An isoleucine sits on a helix of chemosensory protein 17 from Ditrysia, its hydrophobic side chain set among lysines and acidic residues. This mixed surface is the target of a 117-residue nanobody.

Target sequence: MRSAILLTILALVTMSLAEDAEKKEEKGKENEDKYTDRFDSLNVDEIVANRRLLVPYIKCALDRGRCTPEGKEMKAHIQDAMQTACKKCTDKQKAGARQVVNHIKDNEKIYWDELTNKYDPKGEYKPVYEAFLAGKDPQ

Starting nanobody: EVQLVESGGGLVQPGRSLTLSCAASGSISDDDANGWYRQAPGKQRELVAAIEDSWKTYADSVKGRFTISRDNAKNSIYLQMNSLRPEDTALYYCARHRSGPDSYEYWGQGTQVTVSS

Here is the predicted structure of the unmutated complex.
Amino acid sequence: MRSAILLTILALVTMSLAEDAEKKEEKGKENEDKYTDRFDSLNVDEIVANRRLLVPYIKCALDRGRCTPEGKEMKAHIQDAMQTACKKCTDKQKAGARQVVNHIKDNEKIYWDELTNKYDPKGEYKPVYEAFLAGKDPQ
Amino acid sequence: EVQLVESGGGLVQPGRSLTLSCAASGSISDDDANGWYRQAPGKQRELVAAIEDSWKTYADSVKGRFTISRDNAKNSIYLQMNSLRPEDTALYYCARHRSGPDSYEYWGQGTQVTVSS
């Protein structure tokens, strides 16, 4: 009885570990394909309409202030999104990014130039992210 | 309405120094970003340096040679330019940004810096 129970438990744990490892690998590949959508409910319209809501995200990205959980996620992906035309963005994230970033570019000139100086100091990816912002990026 | 007035430009030899000043006429929020830009003939205007509170940003081409500073009591920002090179020849603009429904970038008229033998 005890030996049969132990063997059954070990077999279940072994199968579970093998499935978990395989699922982790697949989840890792899926995570590498797209950014998390955990924060996709963020109200982008409200943020661009209210500078008091916008500036903290800019300061987070510039390392000048505290980051919210949403801001940390955004900051973690700025460089990759800039270099790849938001390749890993969901469709909602692409739309939100265009709205916020074009607003910064058009209305926060100094902050915009500081952000591009931080994340693309040589201007190497300017053709890539400007095409994305204009909706002309390659898919 | 805020006006920005640059001064301190001129003709200097390579390796020399200049200090640019930008004075604001009127009350401006302390939290606004301030910067120096430059435009060489035939080129786009580019950020040279920016300051917000104690935070400073420099273009790679001027790091280690230029220093931005601010004197809030005088509503002024400064650009100390050391080890000047011919490539630093440009019209230098002071900028300040305000945002909101009526926000605009405020720009000075510029001060010419020419670095030549």

All structures and binding changes described here are computed predictions, not laboratory measurements. Residues are numbered sequentially along each chain, without an antibody numbering scheme.

In the starting model, the nanobody's A33 and H97 lie against that isoleucine, I110. From CDR2, E52 and T57 reach a patch that includes target K59, R64 and E114, while framework residues Y37, L47 and W107 cover target K109, D113 and E114. Each variant is built on and compared with the current lead, initially this design.

## Variant 1: G35V

Carrying G35V, the nanobody is predicted to bind worse than the current lead. Glycine at this CDR1 position only grazes target I110, whereas valine packs against it. However, binder A33 loses I110 and binder Y37 loses its packing on target K109, while contacts shift around target Y111. The added bulk probably displaces its neighbours, and glycine stays.

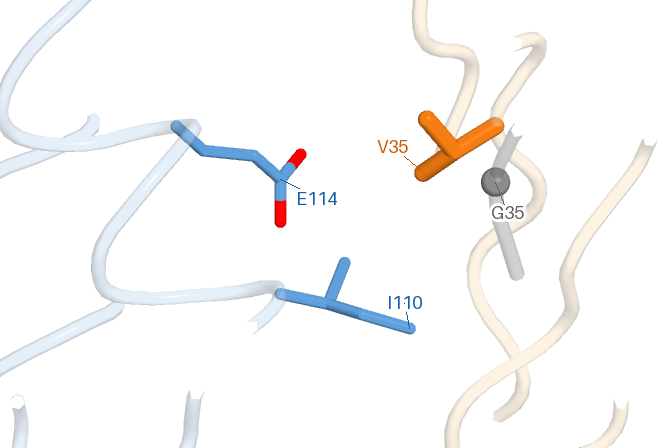
G35V beside target I110 and E114, with the old residue in gray, the new side chain in orange and target residues in blue. Only one of the repeated predictions is pictured each time, with dashes for its possible hydrogen bonds; a bond that most other predictions lack is treated as absent in the text.

## Variant 2: N34G

The modelled grip of the N34G variant neither tightens nor loosens appreciably. This CDR1 residue hardly meets target I110 with or without its side chain. Elsewhere, the binder gains packing on target I110 and R51 but loses contacts with N117 and a hydrogen bond to R51. These changes may offset each other, and the mutation is not kept.

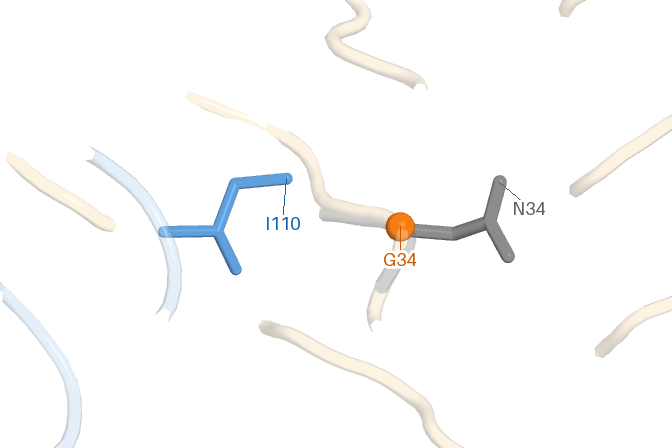
N34G near target I110.

## Variant 3: T57V

What T57V produces is far weaker predicted binding. In CDR2, threonine hydrogen-bonds to target R64 and E114 and rests against E114 and N117. Valine has nearly the same shape but replaces the hydroxyl with a methyl group, so a plausible cause is the loss of hydrogen bonding beside these charged residues. The variant cannot be placed reliably on the target, leaving its contacts unknown. Threonine is retained.

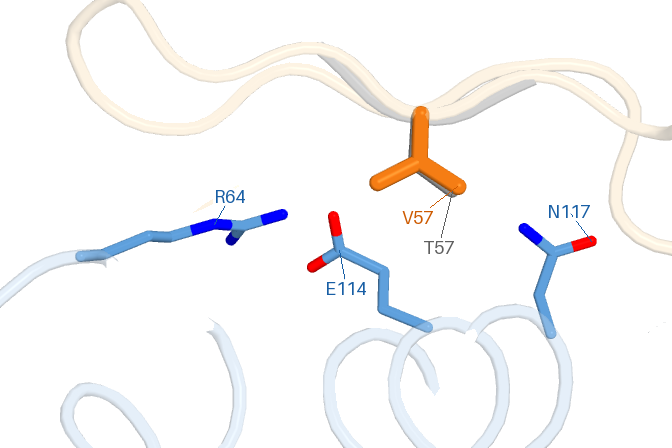
T57V laid onto the earlier design's pose, with target R64, E114 and N117.

## Variant 4: H97Q

Put simply, H97Q is expected to make the nanobody stick more tightly. The CDR3 histidine hydrogen-bonds to target E108 and the backbone of N107, and packs against E108 and I110. Glutamine only skims this region. Binder S103 gains a hydrogen bond to target E108, while binder S99 loses its bond to target R51. A flexible amide may suit the loop better than a rigid ring, although the contacts alone do not explain the gain. This variant becomes the current lead.

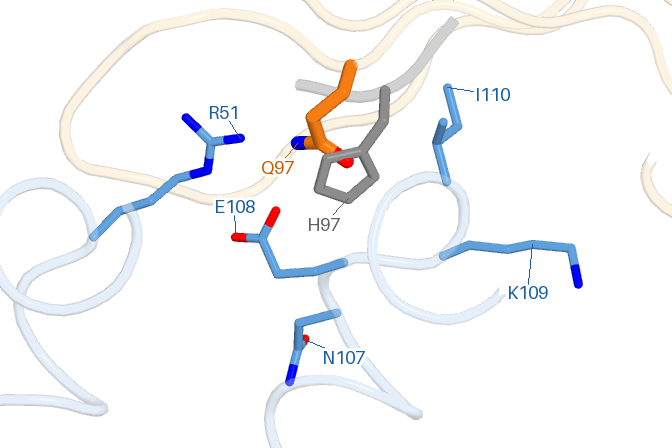
H97Q among target R51, N107, E108, K109 and I110.

## Variant 5: R96F

The next mutation is R96F, and the result is a looser predicted binder than the current lead. Neither residue at this CDR3 position makes much contact with target I110. Binder Q97 gains a hydrogen bond to the target's N107 backbone, but binder T57 no longer rests on target N117. The penalty may therefore be indirect, and the mutation is dropped.

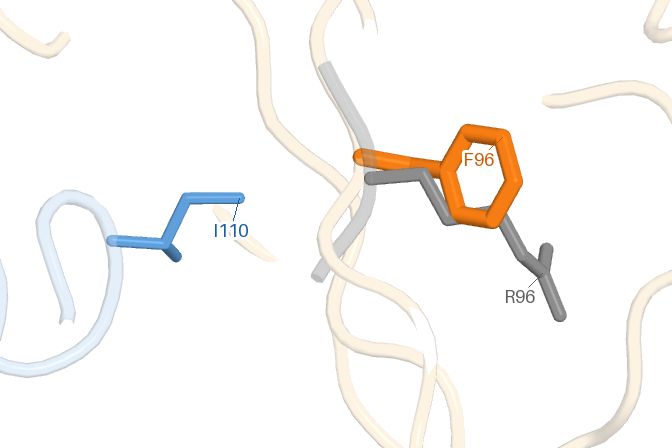
R96F near target I110.

## Variant 6: R96W

Carrying R96W, the nanobody is computed to bind much like the current lead. Tryptophan, like arginine, only brushes target I110, and no other contacts change. Since this larger ring is tolerated, neither bulk nor loss of charge alone accounts for the phenylalanine result. Arginine stays.

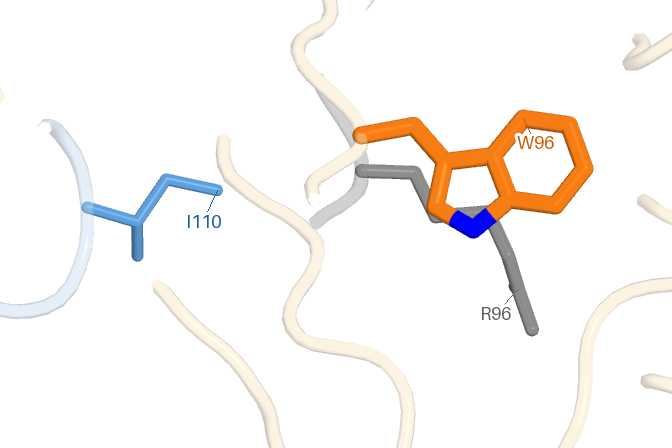
R96W near target I110.

## Variant 7: G100W

The predicted grip of the G100W variant loosens. Glycine in CDR3 lies at the edge of target R51. Tryptophan instead packs against target R52, and binder S99 gains a backbone hydrogen bond to R51. Added contacts thus do not guarantee improvement. The loop may need glycine's conformational freedom or lack room for an indole, and the mutation is set aside.

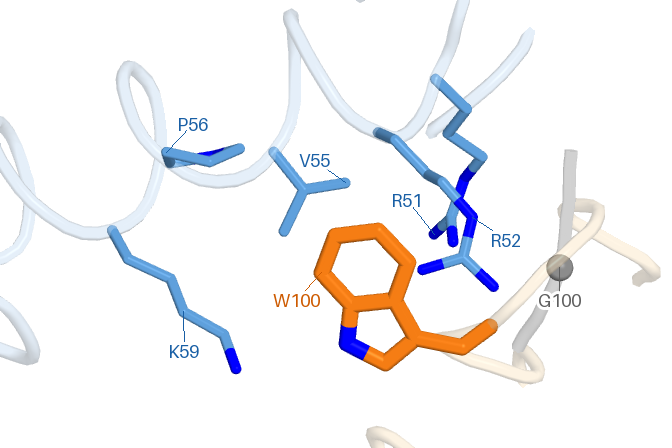
G100W with target R51, R52, V55, P56 and K59.

## Variant 8: R98T

What R98T produces in the model is tighter binding. Arginine at this CDR3 position scarcely reaches target R51, whereas threonine makes a backbone hydrogen bond to it. Binder S103 also settles against R51, and binder Q97 bonds to the target's N107 backbone. Removing a long, positive side chain may ease the loop's approach to the target arginine. R98T joins H97Q in the current lead.

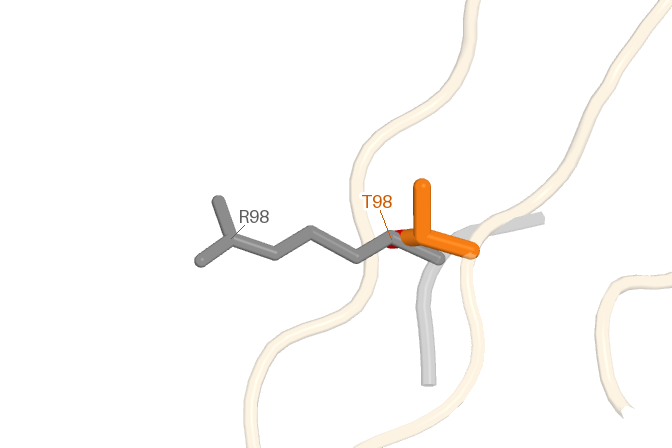
R98T, with no target residue close enough to be drawn.

## Variant 9: E105L

In short, E105L is predicted to make the nanobody hold the target more tightly. Both glutamate and leucine at this CDR3 position pack against target K109. Opposite charges might seem the natural pairing, but the glutamate forms no salt bridge in the model. Leucine probably better suits the hydrocarbon stem of the lysine and costs less to remove from water. The mutation is carried forward.

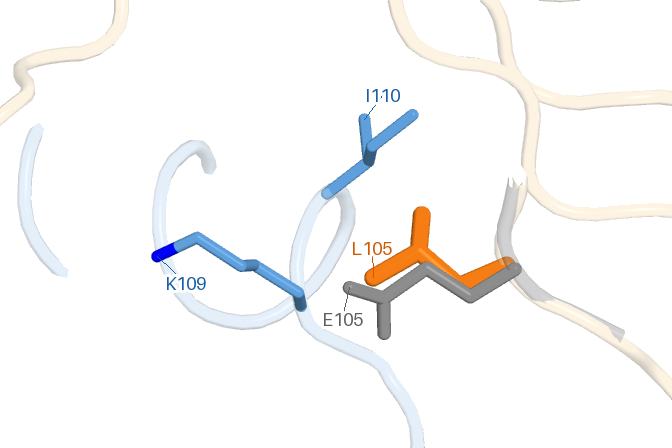
E105L beside target K109 and I110.

## Variant 10: N34L

With N34L under evaluation, the result is about as tight a predicted binder as the current lead. Leucine has the same marginal contact with target I110 as asparagine, and the rest of the interface is unchanged. A hydrophobic side chain apparently finds nothing more to cover from this CDR1 position, so asparagine stays.

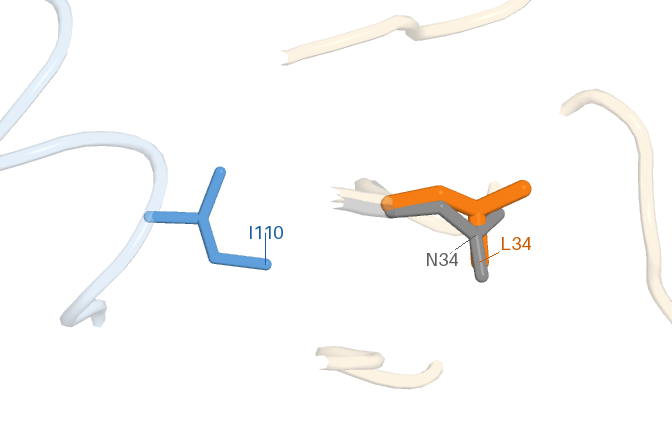
N34L near target I110.

## Variant 11: T98W

Carrying T98W, the nanobody is expected to bind worse. In the current lead's model, T98 now only grazes target R51, and the backbone hydrogen bond to R51 comes from binder G100. Tryptophan is similarly peripheral, but the G100 bond disappears and binder S103 trades its packing on R51 for a hydrogen bond to target E108. Taken with the arginine result, this suggests that large residues here disturb the loop. Threonine is kept.

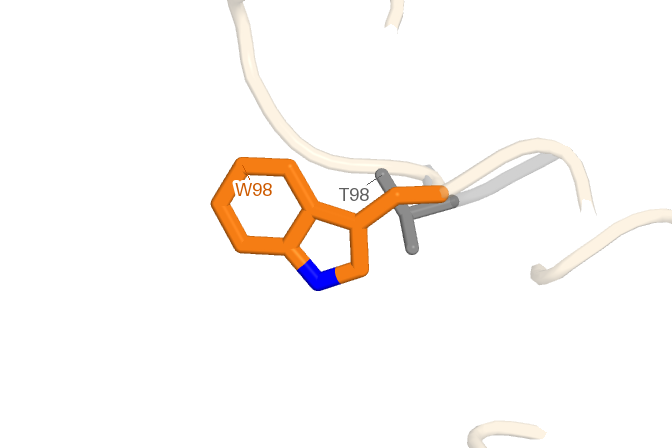
T98W, with no target residue near enough to be shown.

## Variant 12: E52D

The computed grip of the E52D variant loosens. Aspartate preserves the CDR2 glutamate's salt bridges to target K59 and R64, along with its hydrogen bond and packing with Y111. Elsewhere, binder A33 gains contact with Y111, and binder S103 replaces G100 in bonding to target R51. The shorter side chain may force a less favorable fit to reach the same partners, though the contacts show no clear cause. Glutamate stays.

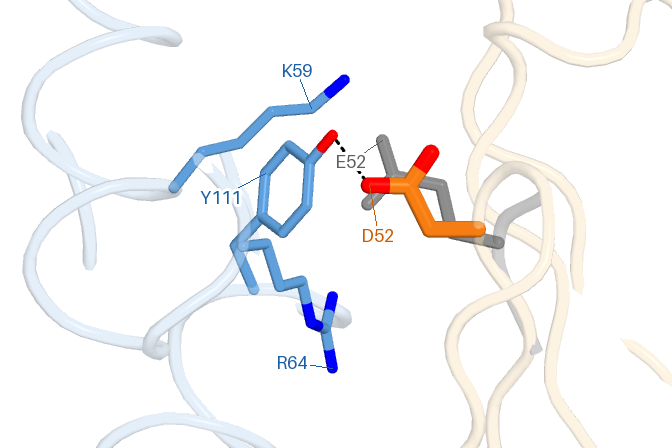
E52D with target K59, R64 and Y111.

## Variant 13: N34V

What N34V produces is essentially unaltered predicted binding. Valine, like asparagine, remains at the fringe of target I110, although binder Y37 now packs against that residue. With glycine and leucine also tolerated, the side chain at position 34 seems to matter little to the interface. The current lead is unchanged.

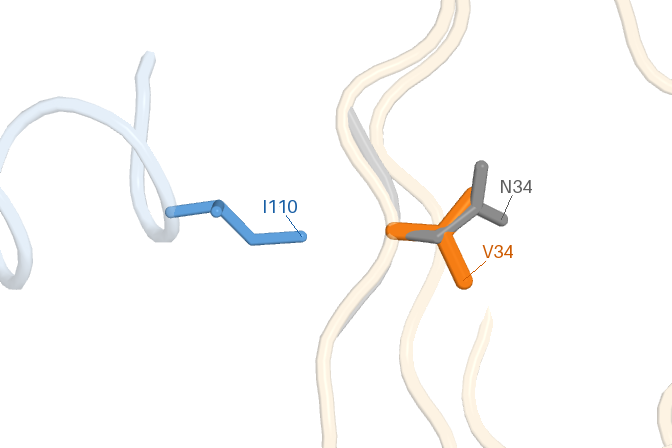
N34V near target I110.

## Variant 14: R96G

Put simply, R96G leaves the modelled nanobody sticking about as before. Contact with target I110 is minimal for either residue, and binder G100 loses its backbone hydrogen bond to target R51 at no evident cost. That bond's loss is therefore unlikely to explain T98W or E52D by itself. The mutation is not adopted.

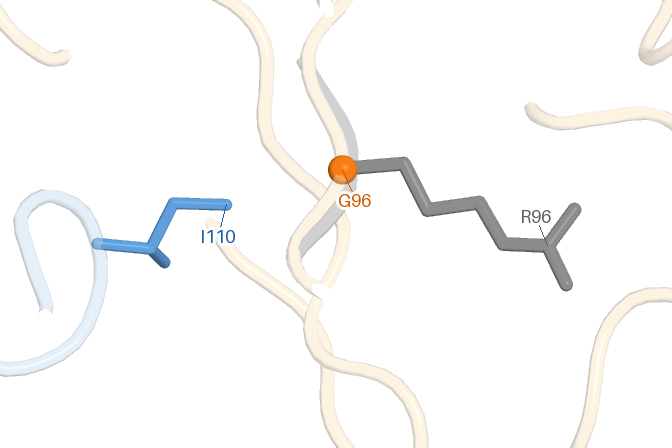
R96G near target I110.

## Variant 15: Y58F

Here the mutation is Y58F, and the resulting binder is predicted to be about as tight as the current lead. This CDR2 residue hydrogen-bonds to target N117 through the backbone, and phenylalanine does the same. The tyrosine hydroxyl appears dispensable, but removing it brings no advantage, so tyrosine remains.

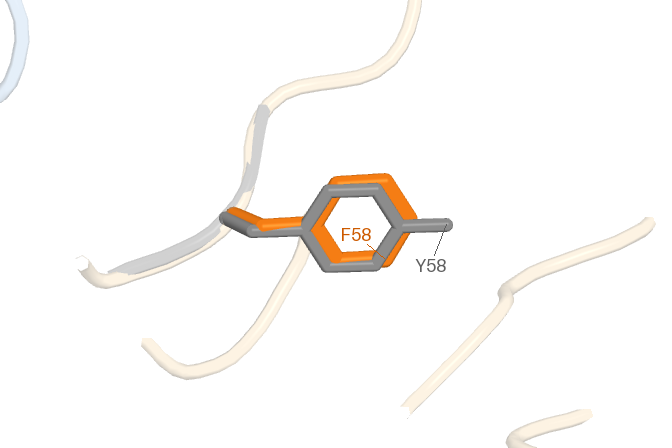
Y58F, with no target residue close enough to be drawn.

## Variant 16: A95L

Carrying A95L, the nanobody binds worse in the prediction. Alanine at the base of CDR3 hardly reaches target I110, while leucine presses on both K109 and I110. Meanwhile, binder T57 and Y58 lose their contacts with target N117. As with G35V, extra bulk near I110 seems to gain local packing at the expense of the wider fit. Alanine is retained.

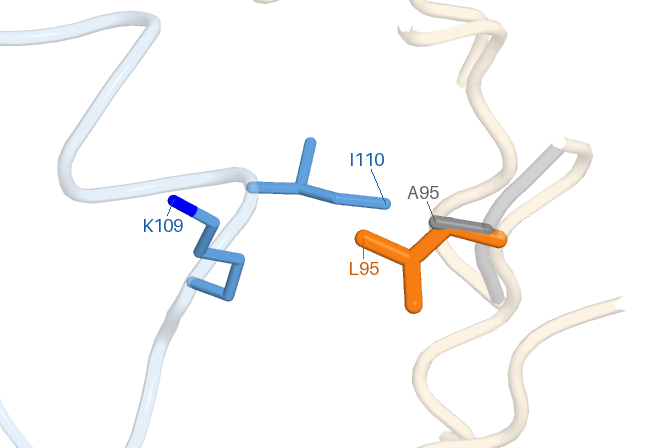
A95L beside target K109 and I110.

## Variant 17: S103G

The predicted grip of the S103G variant is about the same. Removing this CDR3 side chain gives up its packing against target R51, but binder T98 and S99 gain backbone hydrogen bonds to that arginine. The loop appears to have several comparable ways of meeting R51. Serine stays.

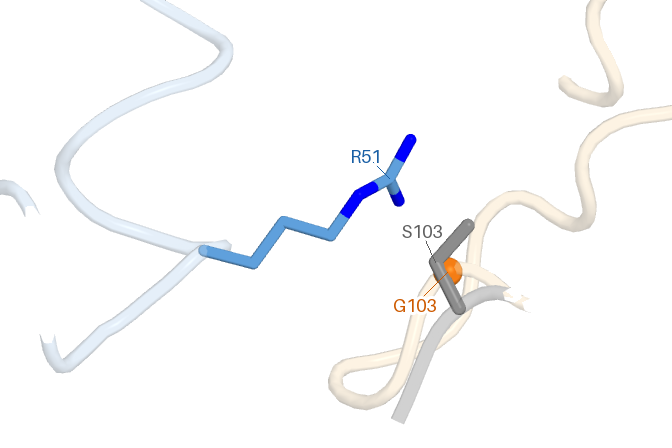
S103G near target R51.

## The resulting design

The best design of the series is H97Q/R98T/E105L. It is predicted to bind far better than the starting nanobody, and its interface is modelled with confidence.

Final sequence: EVQLVESGGGLVQPGRSLTLSCAASGSISDDDANGWYRQAPGKQRELVAAIEDSWKTYADSVKGRFTISRDNAKNSIYLQMNSLRPEDTALYYCARQTSGPDSYLYWGQGTQVTVSS

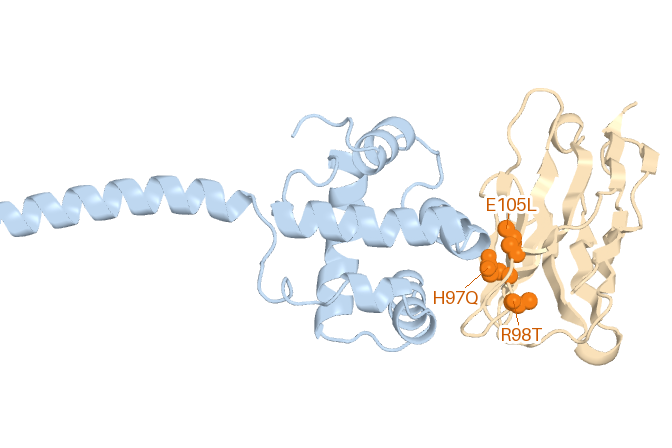
The whole final complex, with the target in pale blue, the binder in pale orange and the H97Q/R98T/E105L side chains as orange spheres.

Against this target, the predictions favor precise polar chemistry in CDR2. Position 52 does better with the reach of glutamate toward target K59, R64 and Y111, and position 57 appears to need its hydroxyl for target R64 and E114. Binder A33, Y37, L47, A50, W55 and W107 supply the surrounding packing, although no variant tests them.

In CDR3, the predictions favor glutamine over histidine at 97, beside target N107 and I110, and leucine over glutamate at 105, against target K109. Near target R51, they favor a compact threonine at 98 and glycine at 100. Binder positions 34, 58 and 103 tolerate the substitutions tried, and 96 accepts glycine or tryptophan but does worse with phenylalanine.

The changes to avoid are shortening binder E52, making position 57 nonpolar, placing tryptophan at 98 or 100, and crowding target I110 from positions 35 and 95. In these models, small residues beside the isoleucine seem to leave room for the rest of the interface to fit.